Interviewer: A tryptophan on a strand, with phenylalanines close by, marks this site on a RelE/ParE family toxin from Bacteroidota, part of a type II toxin-antitoxin system.

The target is: MSLTVVFTEEATEILLYITNFIESGWGAKAASKFLKKAYKTIDLVAKNPYMFKASAIKTDIRVGSITKQTSFFYEIQENELIILFFWDNRQEPIFNG

The starting minibinder, 66 residues long, is: DEIRRLLDKAVRIWRRIMYYERKLAEAEGDEKMRAKYKGIIDELFKELAETMPQVKEAIERAERNQ

The predicted pose of the binder on its target:
């Protein structure tokens, strides 16, 4: 059994932003590896929804890790895994001015 | 509840970042306006960087209290 994965608009935008940030700093191969790991991790949660779900918590929002630097925030509602937000602790704007 | 409110704040900050990123892309060739938009985006990322550890910590706290 696998939950249907749903990304919010913001989650999609942030994932792309982080991927581009990684490409700029560490190259295309690193960005590709990060993106593959992100989708693999999300797919694992979709297939094993109870591995991170606390049985008695009133809030349904949880946090997981893609890498040591990148976290994602998600919610499980009935048959959907909703990806709400990504955050990379290295994200800072880069100025060329 | 607190987690939801903090994440909603983060989403609002992100939407502002995307708005100014679009303005920045539209300002190609206008160095003065590009510098202004970059400054605004930088400040918004600072606000987001202050908010996201609070979201993460609130989630972890709720999980530990279970």
């Amino acid at each position: 059994m696998s939950l249907t994965v749903v990304f919010t608009e913001e989650a999609t935008e942030i994932l792309l932003y982080i991927t581009n940030f990684i490409e700029s700093g560490w190259g295309a191969k690193a960005a590709s590896k990060f993106l593959k790991k992100a989708y693999k991790t999300i797919d694992l949660v979709a297939k094993n929804p109870y591995m991170f779900k606390a049985s008695a918590i009133k809030t349904d929002i949880r946090v997981g890790s893609i890498t040591k630097q990148t976290s994602f925030f998600y919610e499980i509602q009935e048959n959907e895994l909703i990806i709400l937000f990504f955050w990379d602790n290295r994200q800072e704007p880069i100025f060329n001015g | 509840d607190e987690i939801r409110r903090l994440l909603d704040k983060a989403v609002r900050i992100w939407r502002r970042i995307m708005y100014y990123e679009r303005k920045l892309a539209e300002a190609e060739g206008d160095e003065k306006m590009r510098a202004k938009y970059k400054g605004i985006i930088d400040e918004l990322f600072k606000e987001l960087a202050e908010t996201m550890p609070q979201v993460k910590e609130a989630i972890e706290r709720a999980e530990r209290n279970q």

How do they meet?

Designer: Two binder helices lie across that tryptophan, W87, and the target's F73 and F85. They also reach a target helix bearing E10 and Y17, and a loop around F95. Every structure here is a model, and every effect on binding is a judgment computed from the modelled interface, not a measurement.

Interviewer: What does A to V at position 10 of the binder do?

Designer: It makes a far poorer predicted binder. A10, in the first helix, rests against the target's F85, and with valine the model cannot place the binder confidently. There may be no room for a branched side chain.

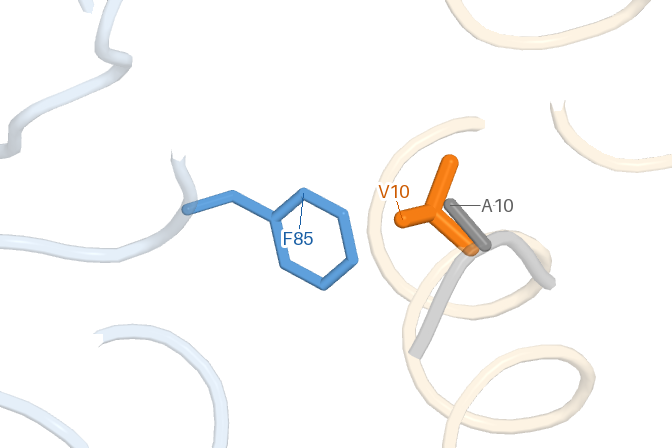
A to V at position 10 beside F85, with the old side chain gray, the new one orange and target residues blue. In every panel, a dashed line is a polar contact in that particular model; the text goes by what most predictions agree on, which may be fewer bonds.

Interviewer: And V to L at position 55?

Designer: Predicted binding is unchanged. Either side chain lies against the target's F73 from the second helix, so the extra carbon seems to add little.

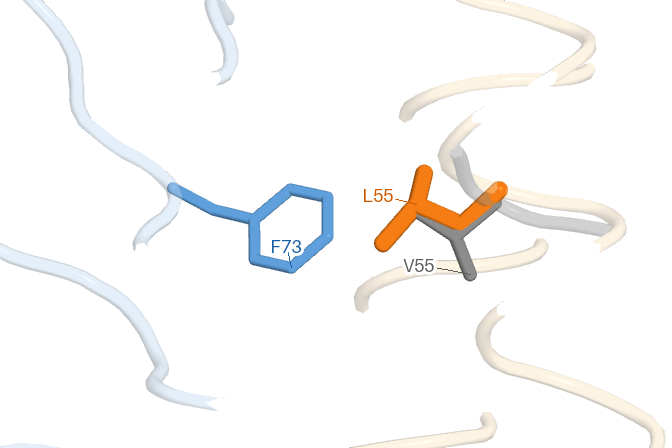
V to L at position 55, with the target's F73.

Interviewer: How about A to M at position 49?

Designer: Predicted binding stays level. Methionine keeps alanine's contact with the target's W87 and extends to N89. Other contacts come and go, with no net benefit.

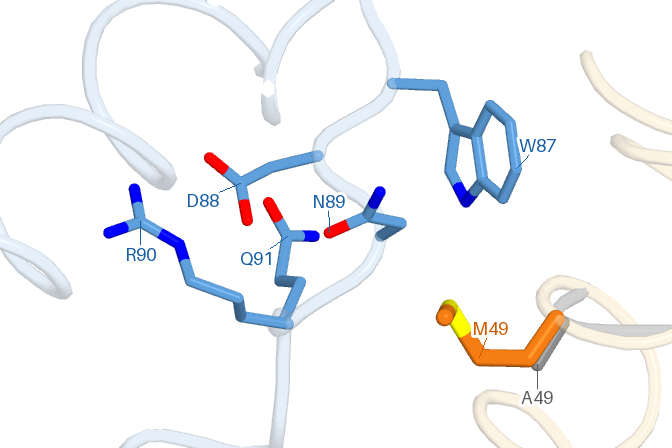
A to M at position 49, with the target's W87 through Q91.

Interviewer: What about Q to N at position 66?

Designer: The prediction hardly moves. The binder's terminal glutamine touches the target's I57, while the shorter asparagine finds no lasting partner, so that contact looks dispensable.

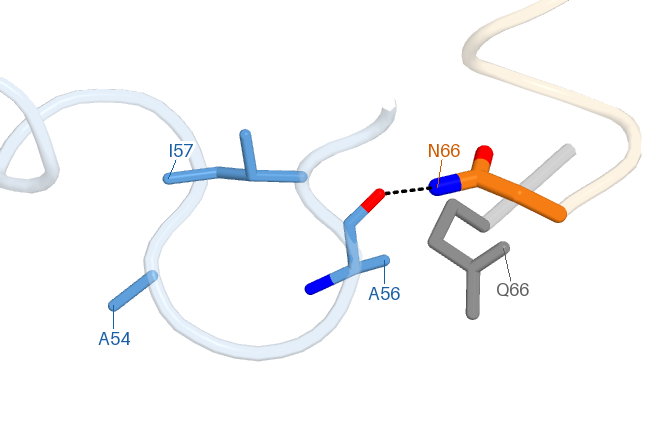
Q to N at position 66, with the target's A54, A56 and I57.

Interviewer: And L to M at position 48?

Designer: This mutant matches the baseline in predicted binding. Both side chains reach from the second helix to the target's F85 and W87, as one might expect of similarly sized hydrophobic groups.

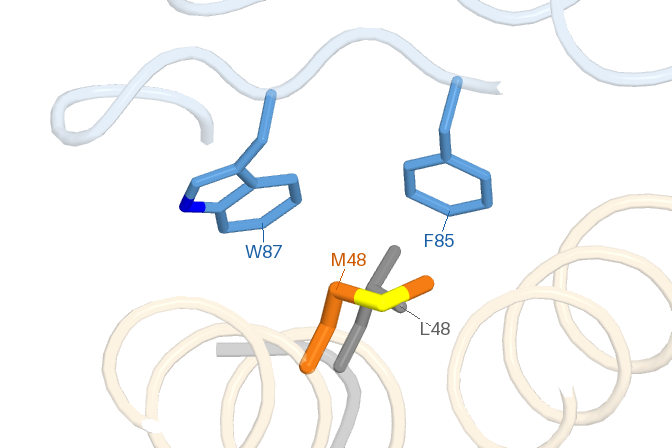
L to M at position 48, with the target's F85 and W87.

Interviewer: What happens with K to F at position 56?

Designer: Predicted binding is improved, and this mutant becomes the baseline. Lysine, in the second helix, lies against the target's V63 and F73 and hydrogen-bonds to S71. Phenylalanine gives up that bond and V63, but touches S71, F73 and W87. A ring probably suits this aromatic patch better than a charge does. The binder's L7 also gains contact with F73.

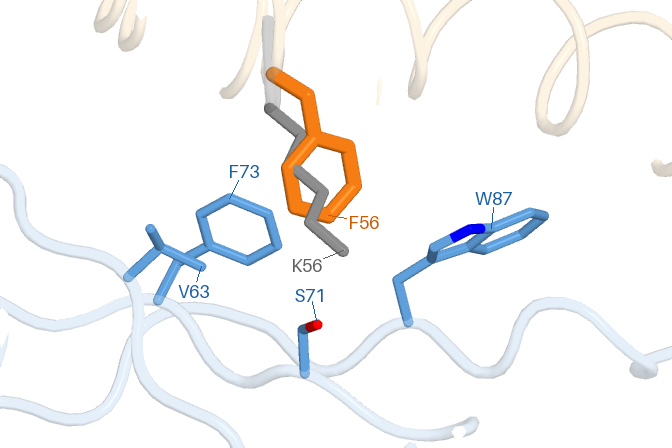
K to F at position 56, with the target's V63, S71, F73 and W87.

Interviewer: And W to F at position 14?

Designer: Predicted binding is unchanged. The smaller ring, on the first helix, loses the target's E10 but still meets E13, I14, Y17 and F85, which apparently suffices.

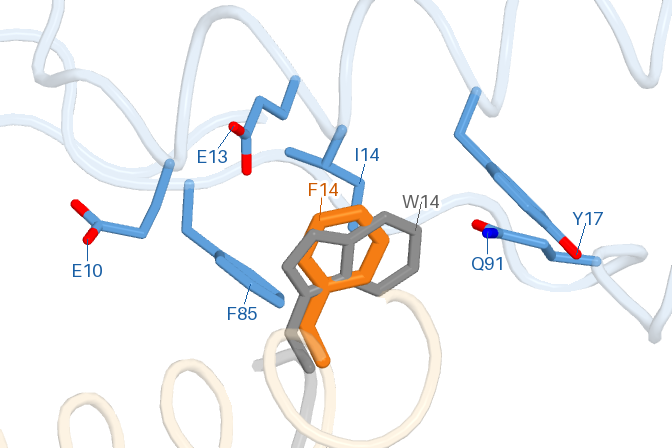
W to F at position 14, with the target's E10, E13, I14, Y17, F85 and Q91.

Interviewer: How does D to M at position 42 fare?

Designer: It is a better predicted binder, so the substitution joins F56 in the baseline. Aspartate, in the second helix, only grazes the target's P93 and F95, whereas methionine settles against F95. A flexible nonpolar chain is plausibly a better neighbor for that ring than a carboxylate, which prefers water.

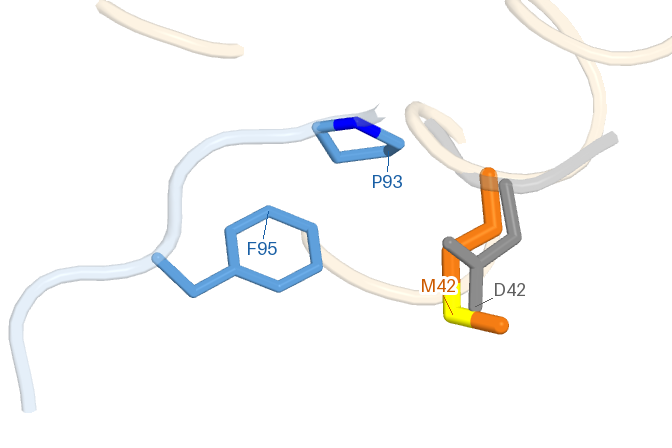
D to M at position 42, with the target's P93 and F95.

Interviewer: What about I to F at position 59?

Designer: Predicted binding holds steady. Isoleucine touches the target's V63 and F73, and phenylalanine adds S55, I61 and R62. A wider footprint does not guarantee a better prediction.

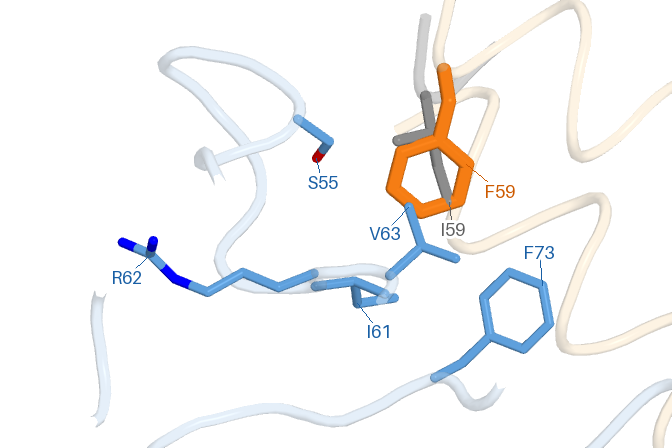
I to F at position 59, with the target's S55, I61, R62, V63 and F73.

Interviewer: And F to N at position 45?

Designer: Predicted binding is sharply reduced. This second-helix phenylalanine bridges the target's Y17 and loop residues Q91, E92 and P93. Small, polar asparagine only brushes Q91 and P93. The binder's W14 and L48 lose contacts too, suggesting that the ring steadies the surrounding interface.

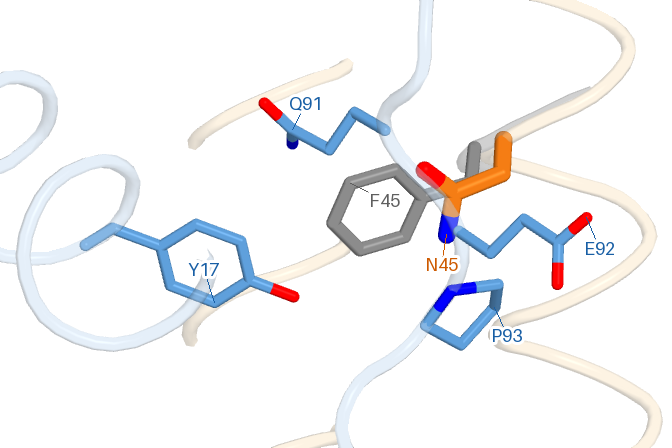
F to N at position 45, with the target's Y17, Q91, E92 and P93.

Interviewer: What does E to F at position 21 do?

Designer: It leaves predicted binding about the same. Glutamate, in the first helix, hydrogen-bonds to the target's Y17, while phenylalanine leans on Y17 and F95. The binder's M18 loses Y17, so gains and losses may cancel.

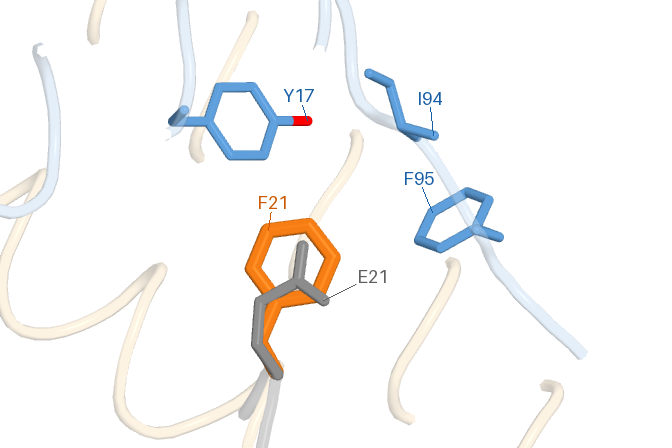
E to F at position 21, with the target's Y17, I94 and F95.

Interviewer: And E to A at position 63?

Designer: Predicted binding is unaffected. E63 forms a salt bridge with the target's R62 in the starting model, but it has no consistent partner in the baseline, and neither does alanine.

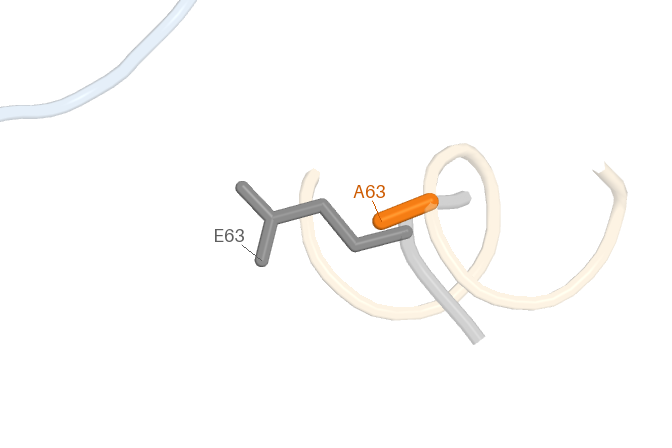
E to A at position 63, with no target residue near enough to draw.

Interviewer: How about V to H at position 11?

Designer: That mutant is a poorer predicted binder. Valine, in the first helix, touches the target's E10 and F85, but histidine keeps only E10, and the binder's R15 no longer rests against that glutamate. The bulkier, more polar ring probably fits badly beside F85.

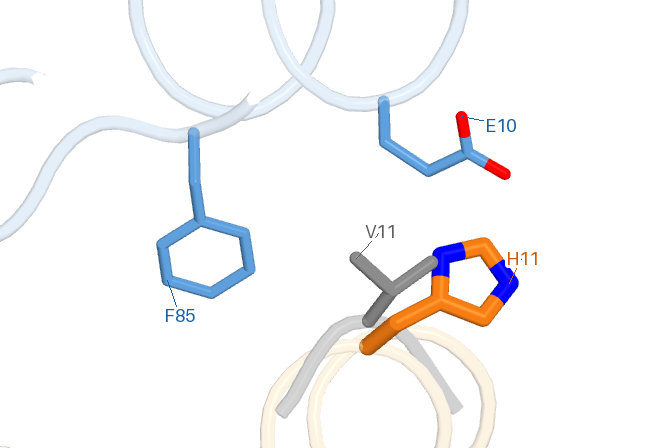
V to H at position 11, with the target's E10 and F85.

Interviewer: And F to A at position 56?

Designer: Predicted binding is reduced. Alanine cannot hold the ring's contacts with the target's S71, F73 and W87. This suggests that phenylalanine's advantage over lysine involves filling that space, beyond simply removing a charge.

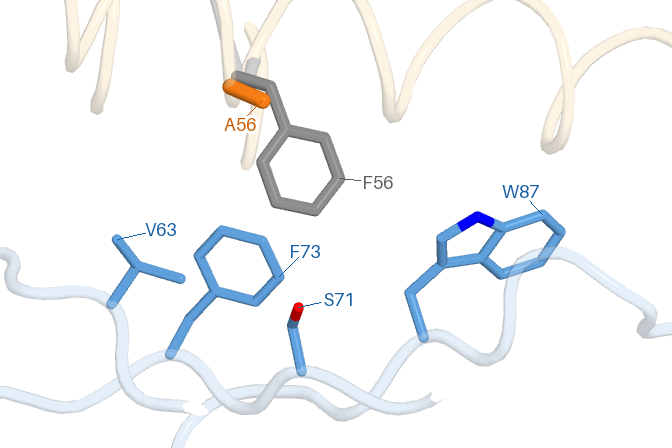
F to A at position 56, with the target's V63, S71, F73 and W87.

Interviewer: What about F to V at position 45?

Designer: The result is a much poorer predicted binder. Valine touches the target's E92 and F95 but loses Y17, Q91 and P93. The binder's I17 picks up F95, while its L24, K38 and I41 lose contacts with that loop. Since valine and asparagine both fall far short, the position seems to need the ring's size and shape, beyond being nonpolar.

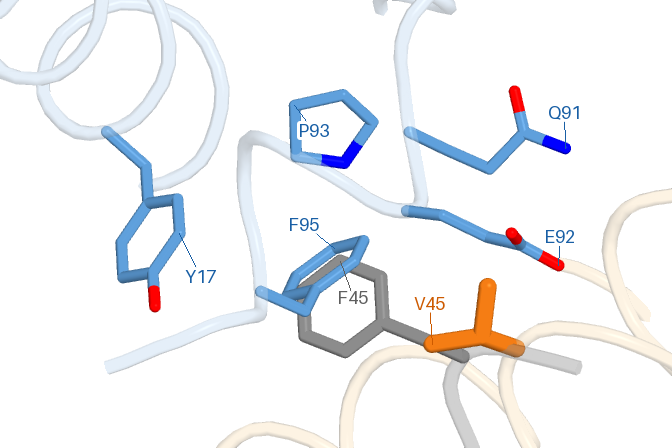
F to V at position 45, with the target's Y17, Q91, E92, P93 and F95.

Interviewer: And L to A at position 48?

Designer: Predicted binding is reduced. Alanine keeps the target's W87 but loses F85, and the binder's W14 slips away from E10 and E13. With methionine tolerated here, the likely requirement is enough hydrophobic length to reach both rings.

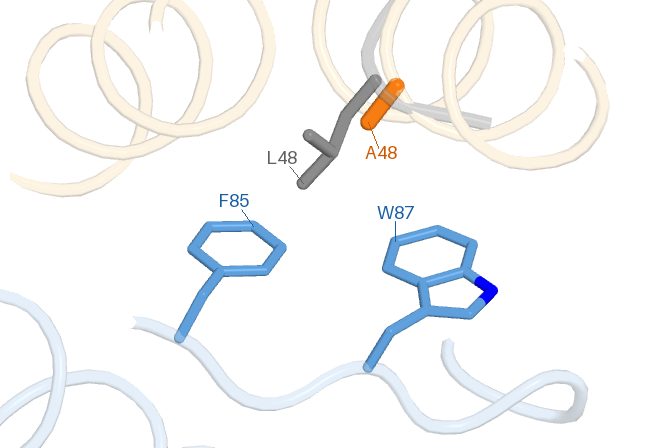
L to A at position 48, with the target's F85 and W87.

Interviewer: Which design comes out best overall?

Designer: The one carrying K to F at position 56 and D to M at position 42. It is a better predicted binder than the start, with a confidently modelled interface.

Its sequence is: DEIRRLLDKAVRIWRRIMYYERKLAEAEGDEKMRAKYKGIIMELFKELAETMPQVFEAIERAERNQ

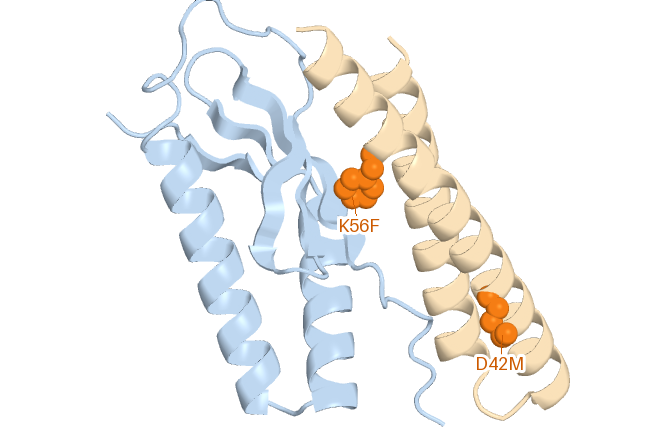
The final complex, with the target pale blue, the binder pale orange and the side chains that differ from the start as orange spheres.

Interviewer: So what does this target want from a binder?

Designer: The predictions favor hydrophobic side chains sized to fit its aromatic surface. On the binder's second helix, that means phenylalanine at 45 between the target's Y17 and the P93 loop, phenylalanine at 56 against F73 and W87, methionine at 42 against F95, and leucine or methionine at 48 across F85 and W87. On the first helix, they favor small alanine at 10 and compact valine at 11 beside F85, with either tryptophan or phenylalanine at 14.

They argue against shrinking 45, 48 or 56, crowding 10 or 11, and keeping the original charges at 42 and 56. The larger side chains tried at 21, 49, 55 and 59 bring no predicted gain, and trimming 63 or 66 carries no apparent cost.